# Supplementary Note: Single Replacements in a Nanobody Paratope Against a HybE-Family Chaperone

The site considered here poses a mixed chemical problem. Greasy side chains, including an exposed aromatic ring, lie along a strand edge beside backbone polar groups that can still hydrogen bond, and charged residues sit close by. A binder must cover the greasy part without stranding polar or charged groups against it. The target is a [NiFe] hydrogenase assembly chaperone of the HybE family from Sphaerotilus, and the binder is a nanobody. All complexes were modeled, and every statement about binding is a prediction computed from those models, not a measurement.

Target sequence: MADRLEVLEATFRRIATTRMRGVPVLHAGLSVQAVGFVREPVAVGSKSASVALPMLMGVLVTPWFMNVLRLPVTPVADAAAAGLLPVGATAVRRYGAHPLDFLGAHEPSIGAFEQASLFSPMFGFADQPAAVATAREVLRLLRQPTTAEACA

Starting nanobody sequence: QVQLQESGGGLVQAGGSLRLTCALSERLSDAYQLGWFRQPPGKEREFVASLVRSIGLTHYTDSVKGRFTISRDNAENTLYLQMNSLKTEDTAVYYCAATINRRRDLDSVYTYWGQGTQVTVSS

The two are predicted to dock like this:
């Protein structure tokens, strides 16, 4: 887990200094940080239940976006083999009462993953602690049991 | 072609209220973040409020918390900014903004901006 998140952060720091270099939307007061990544529960009764891979979910904060990310604990090059969305494909995945629109993505150092966009640009955040506090609030909302789950 | 169109600006006395409206084109119905920015006279454009479509989370700059409310009407594809208890420092051109992913990669985010509507708060 820690090595996986370090690679995730390093990848996006490199993107910030290469693909995003000089782009006006970069927030100078923010940095790349993986927030609150934990293992997801394995889905029951899905097509992937018999071959489900361990998944991590959390929020990635960057100088130009804040997104929910889902990624296999172990890198996977082929999204279909992991039951993940192909690059560019979309699907709704529900977290508590919240439907999130996930987009399939890939980076060579990360492999296949999925992301759901929350914020861009990031200029509403005064500093890194403010962005991280919002990321933690997002995760609290997404991990909140529904009324039906709470009563069970 | 116009992607976002603001309206509802005008002259208002301090302590008064205005409601700004932003009509979004159909191409922007899938925007994941909607927002309001403002440009005060002689200053750079600054963040006012945002709304995350997927979870309904709102965020406000400190100077407007408790006075301004961002909301949307999905059926009309319209974003609102309700501005109450207006102060002279709220005088600015107000812009609505909508952010989409233009491509399938992580660095293809694009924000569309409206033309702006003038809000003037007199003492």
């Amino acid at each position: 887990m820690a090595d996986r998140l370090e690679v995730l952060e390093a990848t996006f720091r490199r993107i910030a200094t290469t693909r995003m270099r000089g782009v006006p939307v970069l927030h100078a007061g923010l940095s790349v940080q993986a927030v609150g990544f934990v293992r997801e529960p394995v889905a029951v009764g899905s097509k992937s239940a018999s071959v489900a891979l361990p998944m991590l979910m959390g929020v990635l904060v960057t100088p130009w976006f804040m997104n929910v990310l889902r990624l296999p604990v172990t890198p996977v090059a082929d999204a279909a083999a992991a039951g993940l969305l192909p690059v560019g494909a979309t699907a709704v995945r529900r977290y508590g009462a919240h439907p999130l629109d996930f987009l399939g993505a890939h980076e060579p150092s990360i492999g296949a993953f999925e992301q759901a966009s929350l914020f861009s640009p990031m200029f509403g955040f005064a500093d890194q602690p403010a962005a991280v506090a919002t990321a933690r609030e997002v995760l609290r909302l997404l991990r909140q049991p529904t009324t039906a789950e709470a009563c069970a | 072609q116009v992607q976002l169109q603001e309206s509802g600006g005008g002259l208002v006395q301090a302590g008064g209220s205005l409601r700004l409206t932003c009509a979004l084109s159909e191409r922007l119905s899938d925007a994941y973040q909607l927002g309001w920015f403002r440009q005060p006279p002689g200053k750079e454009r600054e963040f006012v409020a945002s709304l995350v479509r997927s979870i309904g989370l709102t965020h406000y700059t400190d100077s407007v918390k408790g006075r301004f409310t961002i909301s949307r009407d999905n059926a009309e594809n319209t974003l609102y900014l309700q501005m109450n208890s207006l102060k002279t420092e709220d005088t600015a051109v107000y812009y609505c903004a909508a952010t989409i992913n233009r491509r399938r990669d992580l660095d293809s985010v694009y924000t569309y901006w409206g033309q702006g509507t003038q809000v003037t708060v007199s003492s």

Residues are numbered sequentially along each chain, not by an antibody scheme. In the starting model, CDR1 and CDR2 of the binder covered target residues Ser117 to Ser120, CDR2 also reached target Asp101 and His98, and CDR3 lay near target Ser117, Gln115 and Gly88. Each design below carried one replacement and was compared with the template, meaning the best design up to that point.

## Glutamine 33 to glutamate

Following the replacement of glutamine 33 to glutamate, the target was predicted to be bound far worse than by the template. Gln33, in CDR1, had packed against target Phe119 while its side chain hydrogen bonded to the backbone of target Ser120. Glu33 could not be placed with confidence, so neither contact could be relied on. The two side chains are similar in size, so the likely problem was the new negative charge, set beside a greasy ring with no positive partner seen. The template was unchanged.

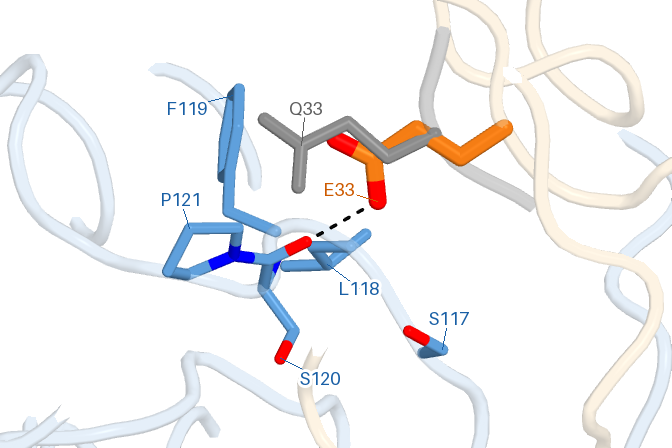
Glutamine 33 to glutamate, with the old side chain in gray, the new one in orange and target residues Ser117, Leu118, Phe119, Ser120 and Pro121 in blue. Throughout, dashed lines are the polar contacts of just the one model drawn; the text follows the consensus of the predictions, so the two can differ.

## Arginine 53 to glutamine

Arginine 53 to glutamine, within the binding region of the nanobody, was predicted to have a neutral influence on binding to the target. Arg53, in CDR2, had formed a salt bridge with target Asp101. Gln53 is uncharged and kept no lasting contact with the target. Losing an ion pair without a predicted penalty suggests that this one contributed little net binding, perhaps because both charges are well served by water when apart. With no gain to carry forward, arginine stayed in the template.

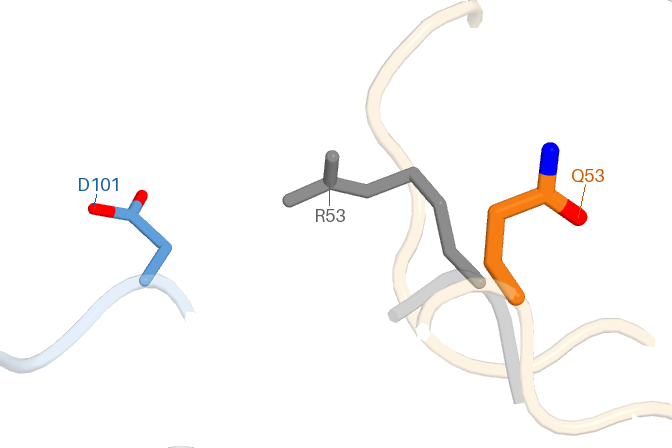
Arginine 53 to glutamine, shown with target residue Asp101.

## Tyrosine 32 to threonine

Tyrosine 32 to threonine drew a plain predicted call: worse. Tyr32, in CDR1, had laid its ring over target Ser117, Leu118, Phe119 and Ser120, the broadest contact made by any single binder residue in the starting model. Thr32 is much smaller and has no ring, and the model gave it no reliable position. The probable cause is lost aromatic surface over the greasy strand. The template kept Tyr32.

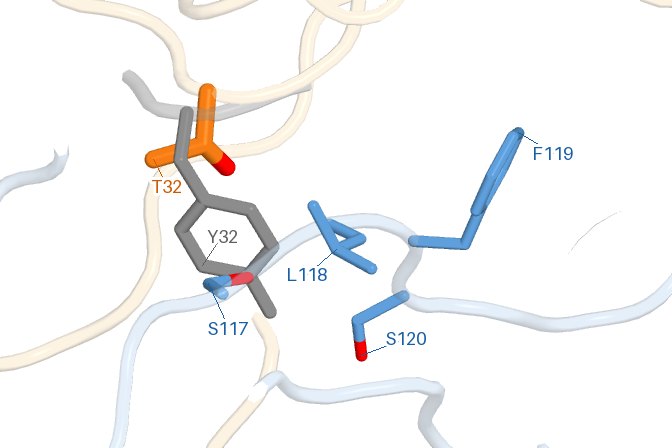
Tyrosine 32 to threonine, shown with target residues Ser117, Leu118, Phe119 and Ser120.

## Tyrosine 32 to leucine

Tyrosine 32 to leucine is worth a look, because it was predicted to impair binding to the target severely. The same four-residue contact of Tyr32 was at stake. Leucine is hydrophobic and larger than threonine, yet its placement was also uncertain and its predicted loss was greater. Greasiness alone therefore did not seem to be enough here; the likelier requirement was a flat aromatic ring. The design was not carried forward.

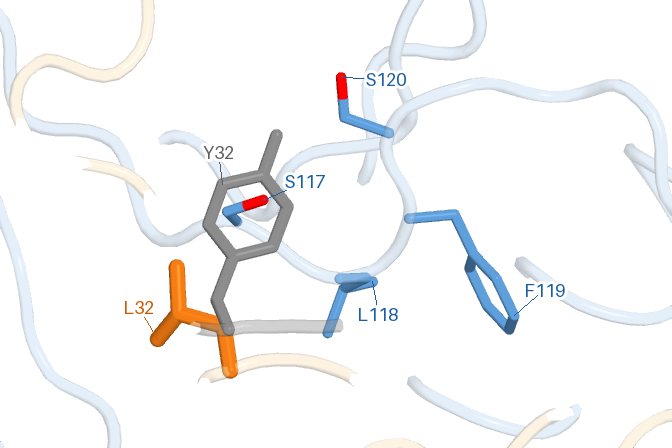
Tyrosine 32 to leucine, shown with target residues Ser117, Leu118, Phe119 and Ser120.

## Valine 52 to aspartate

The modeled complex suggested that valine 52 to aspartate, versus the template, loosened binding to the target. Val52, in CDR2, had packed on target Leu118 and Phe119, a small hydrophobic side chain against two larger ones. Asp52 had no dependable position in the model. A negative charge facing two hydrophobic residues would be expected to lose water without gaining a partner, which probably accounts for the result. Val52 was retained.

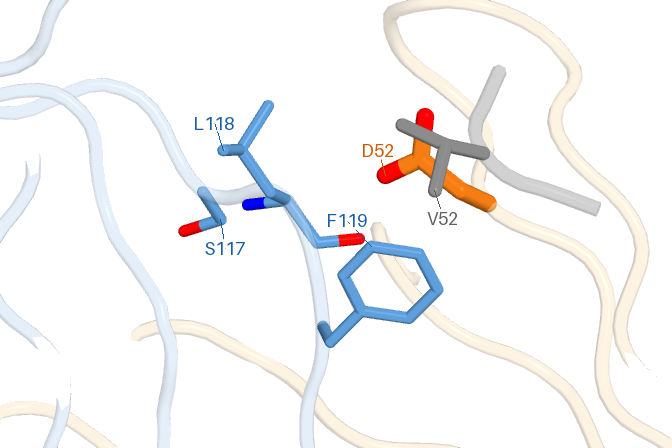
Valine 52 to aspartate, shown with target residues Ser117, Leu118 and Phe119.

## Tyrosine 32 to phenylalanine

When tyrosine 32 to phenylalanine was introduced, the complex with the target was predicted to be far tighter. Phe32 packed on the same target residues as Tyr32 had: Ser117, Leu118, Phe119 and Ser120. The only recorded difference elsewhere was a loss, since binder Leu57 no longer packed on target Phe119. The gain therefore did not come from additional contacts. The two side chains differ by one hydroxyl, for which no hydrogen bond to the target had been seen, so a reasonable inference is that removing it spared the cost of burying an unsatisfied polar group. This design became the new template.

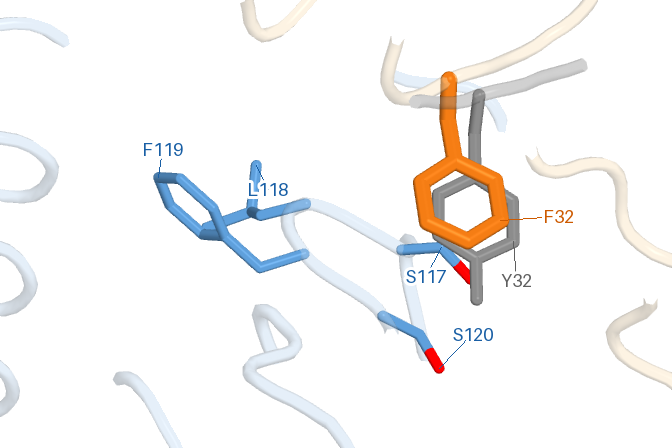
Tyrosine 32 to phenylalanine, shown with target residues Ser117, Leu118, Phe119 and Ser120.

## Asparagine 101 to arginine

Following the replacement of asparagine 101 to arginine, the target was predicted to be bound about as well as by the template. Asn101, in CDR3, had hydrogen bonded to target Ser117. Arg101 kept that bond, added side-chain hydrogen bonds to the backbone of target Asp101 and Gln115, and packed on target Leu103. On paper this is a richer set of contacts, and nothing in them explains why no improvement was predicted. The template kept Asn101.

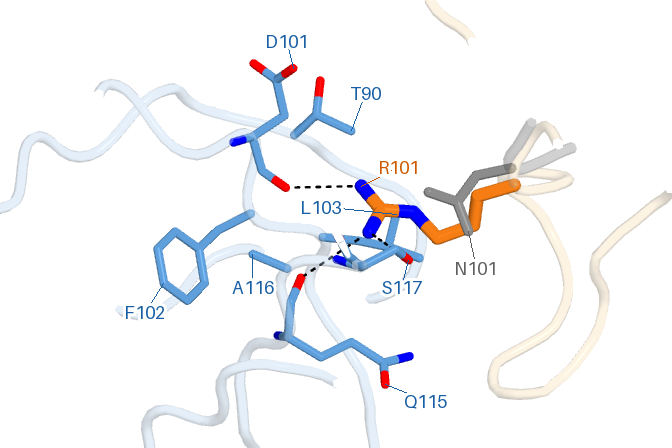
Asparagine 101 to arginine, shown with target residues Thr90, Asp101, Phe102, Leu103, Gln115, Ala116 and Ser117.

## Glutamine 33 to asparagine

Glutamine 33 to asparagine, within the binding region of the nanobody, was predicted to favor binding to the target. Gln33 had packed on target Phe119 and hydrogen bonded to the backbone of target Ser120. Asn33 gave up both and hydrogen bonded instead to the backbone of target Leu118. Asparagine carries the same neutral amide on a shorter side chain, which may suit the close approach of CDR1 to the strand. Unlike glutamate at this position, it added no charge. The replacement was kept, and the template now carried Phe32 and Asn33.

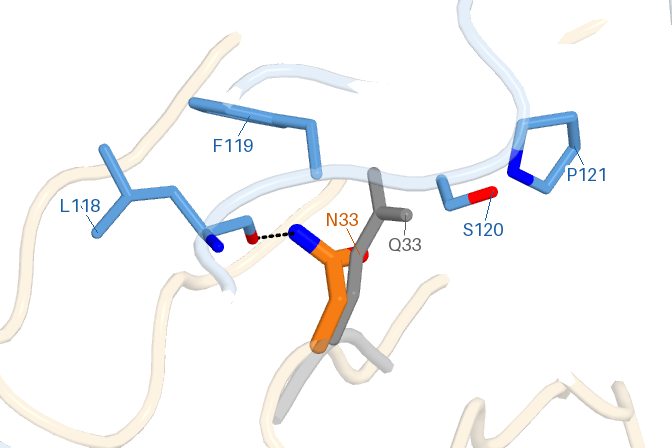
Glutamine 33 to asparagine, shown with target residues Leu118, Phe119, Ser120 and Pro121.

## Aspartate 107 to tyrosine

For aspartate 107 to tyrosine, the predicted call was no difference. Asp107, in CDR3, had formed a salt bridge with target Arg19. Tyr107 lost it but packed on target Phe12, Ile15, Trp64 and Glu107. Its side chain also hydrogen bonded to target Glu107, and its backbone to target Trp64. One kind of interaction seems to have been traded for another, with the new aromatic packing roughly paying for the lost charge pair. The template kept Asp107.

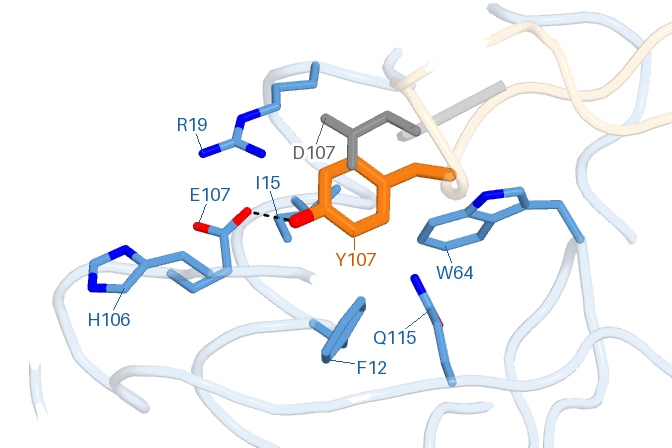
Aspartate 107 to tyrosine, shown with target residues Phe12, Ile15, Arg19, Trp64, His106, Glu107 and Gln115.

## Serine 54 to tyrosine

Serine 54 to tyrosine is worth a look, because it was predicted to impair binding to the target strongly. Ser54, in CDR2, had only grazed target His98, Pro99, Leu100 and Leu118. Tyr54 made equally slight contact with His98, Pro99, Leu100 and Asp101. The contacts hardly changed, so they do not explain so large a loss. One possibility is that the bulky ring had to be accommodated at a tight spot without earning any real packing. Ser54 remained in place.

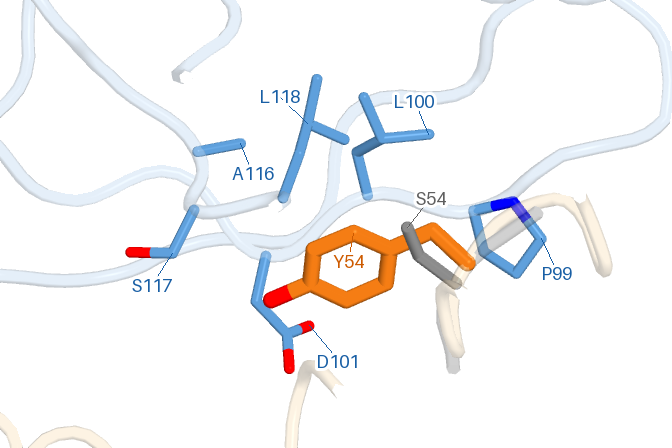
Serine 54 to tyrosine, shown with target residues Pro99, Leu100, Asp101, Ala116, Ser117 and Leu118.

## Leucine 106 to proline

The modeled complex suggested that leucine 106 to proline, versus the template, tightened binding to the target. Leu106, in CDR3, had packed on target Leu103 and Ala105; Pro106 packed on target Leu103 and Gln115. Elsewhere, binder Ser54 now packed on target Leu100 and binder Asn101 on target Leu103, while binder Thr99 lost its hydrogen bond to the backbone of target Ser120. Proline is hydrophobic but more rigid than leucine, so it may have held CDR3 in a favorable shape, though the contacts cannot confirm this. The template now carried Phe32, Asn33 and Pro106.

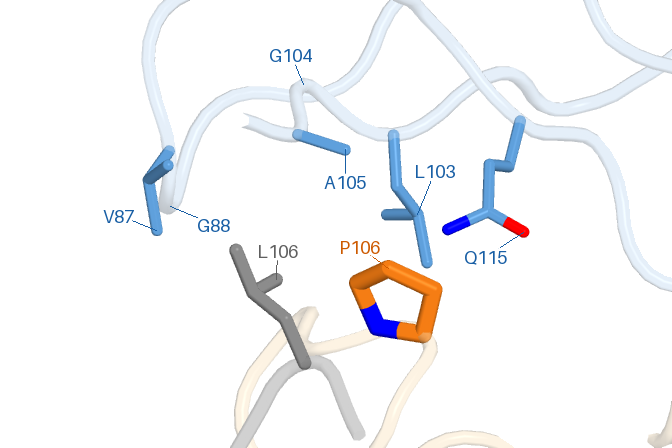
Leucine 106 to proline, shown with target residues Val87, Gly88, Leu103, Gly104, Ala105 and Gln115.

## Arginine 53 to tyrosine

When arginine 53 to tyrosine was introduced, the complex with the target was predicted to be far weaker. Arg53 had again been paired with target Asp101, and Tyr53 found no stable contact to replace that salt bridge. Three contacts elsewhere also vanished: binder Ser54 with target Leu100, binder Asn101 with target Leu103, and binder Pro106 with target Gln115. Glutamine had lost the same salt bridge without a predicted cost, albeit in an earlier template, so the bulk of the aromatic ring is a likelier culprit than the missing charge. Arg53 stayed.

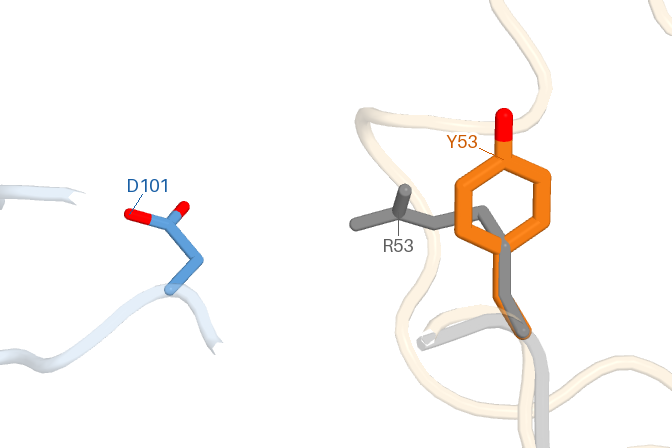
Arginine 53 to tyrosine, shown with target residue Asp101.

## Phenylalanine 32 to isoleucine

Following the replacement of phenylalanine 32 to isoleucine, the target was predicted to be bound far worse than by the template. Phe32 had covered target Ser117, Leu118, Phe119 and Ser120, whereas Ile32 could not be positioned with confidence. Isoleucine is hydrophobic but has no ring, and it fared as leucine had at this position. This again points to aromaticity, not greasiness alone. Phe32 was retained.

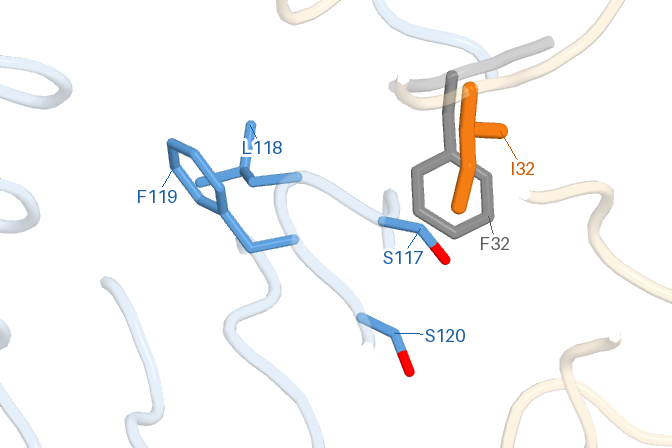
Phenylalanine 32 to isoleucine, shown with target residues Ser117, Leu118, Phe119 and Ser120.

## Asparagine 101 to methionine

Asparagine 101 to methionine, within the binding region of the nanobody, was predicted to disfavor binding to the target strongly. In this template Asn101 packed on target Leu103 and hydrogen bonded to target Ser117. Met101 had no trustworthy placement. Its side chain is hydrophobic and poorly suited to replacing the hydrogen bond to Ser117, which is the probable source of the loss. The template was unchanged.

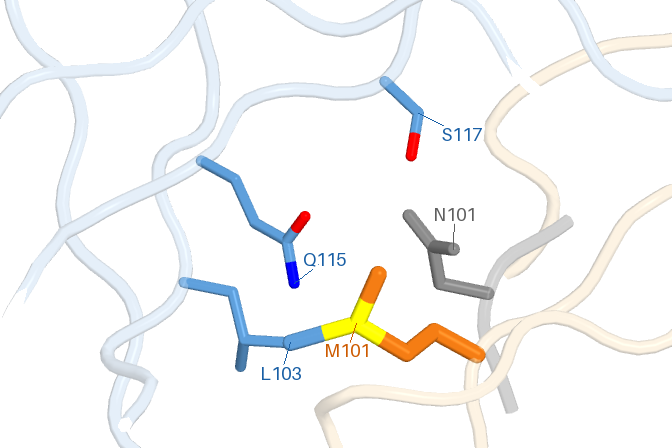
Asparagine 101 to methionine, shown with target residues Leu103, Gln115 and Ser117.

## Asparagine 101 to leucine

For asparagine 101 to leucine, the predicted call was far worse. The same packing on target Leu103 and hydrogen bond to target Ser117 were at risk, and the model was again unsure where the new side chain belonged. Leucine cannot form a side-chain hydrogen bond. Arginine, which had kept the bond to Ser117, had been predicted to be neutral, so a polar group seems to matter here. Asn101 was kept.

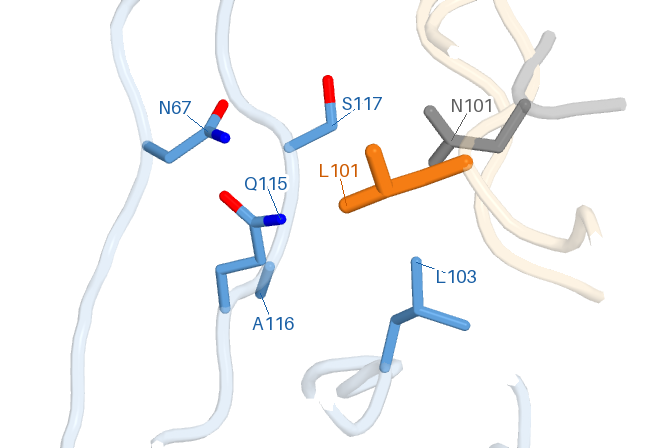
Asparagine 101 to leucine, shown with target residues Asn67, Leu103, Gln115, Ala116 and Ser117.

## Phenylalanine 32 to tyrosine

Phenylalanine 32 to tyrosine is worth a look, because it was predicted to impair binding to the target. It restored the original residue in the improved template. Tyr32 packed on the same four target residues as Phe32. Binder Asn33 and Leu57 gained packing on target Phe119, and binder Thr99 regained its hydrogen bond to the backbone of target Ser120, while Ser54 lost target Leu100 and Asn101 lost target Leu103. The tally of contacts does not explain the loss, but an unsatisfied hydroxyl would fit both this result and the earlier gain from removing it. Phe32 stayed.

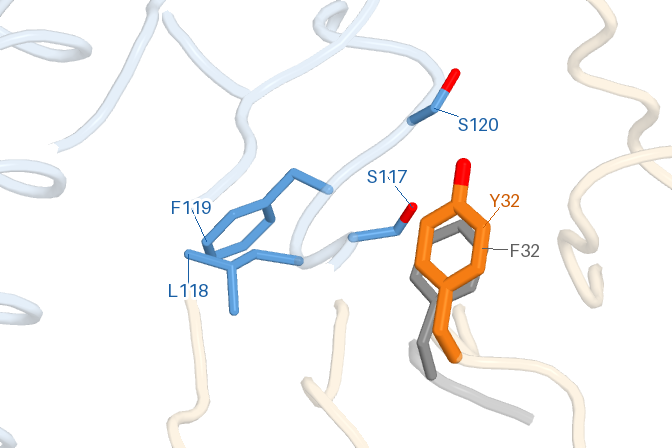
Phenylalanine 32 to tyrosine, shown with target residues Ser117, Leu118, Phe119 and Ser120.

## The final design

The best design overall carried three replacements relative to the start: tyrosine 32 to phenylalanine, glutamine 33 to asparagine and leucine 106 to proline. It was predicted to bind far better than the starting nanobody, through an interface modeled with confidence.

Final nanobody sequence: QVQLQESGGGLVQAGGSLRLTCALSERLSDAFNLGWFRQPPGKEREFVASLVRSIGLTHYTDSVKGRFTISRDNAENTLYLQMNSLKTEDTAVYYCAATINRRRDPDSVYTYWGQGTQVTVSS

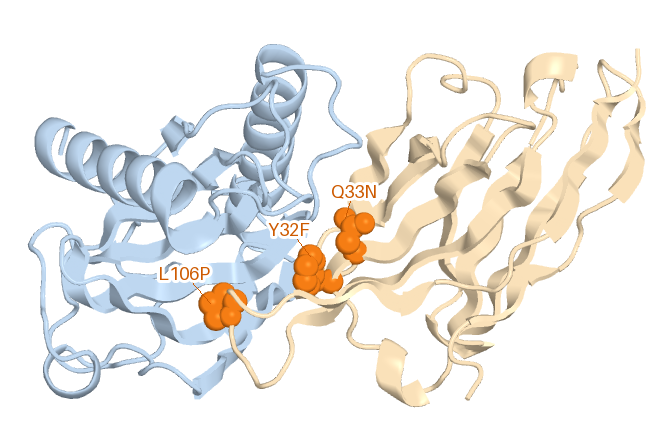
The whole final complex, with the target in pale blue, the binder in pale orange and the side chains that differ from the start as orange spheres.

## What this target wants from a binder

The predictions favor a binder that lays an aromatic, hydroxyl-free side chain over target Ser117 to Ser120. At binder position 32, phenylalanine was preferred to tyrosine, and threonine, leucine and isoleucine all fared worse than the aromatic residue they replaced. Beside it, position 33 favored a short, neutral amide that can reach the strand backbone, and glutamate was strongly disfavored. Position 52 favored small, hydrophobic valine over aspartate. Negative charge is best kept away from target Leu118 and Phe119.

At the edge of CDR2, bulk appears to be the main hazard. Position 54 favored serine over tyrosine, and position 53 tolerated glutamine in place of arginine but not tyrosine, so the salt bridge to target Asp101 looks optional. In CDR3, position 101 called for a polar side chain able to hydrogen bond to target Ser117: asparagine served, arginine was neutral, and methionine and leucine were strongly disfavored. Position 106 favored proline over leucine, for reasons that remain unclear. Position 107 accepted either aspartate or tyrosine.

Binder Phe47, Ile55, His59, Arg104 and Val109 also touch the target in the final model, but they were never varied, so their importance remains open.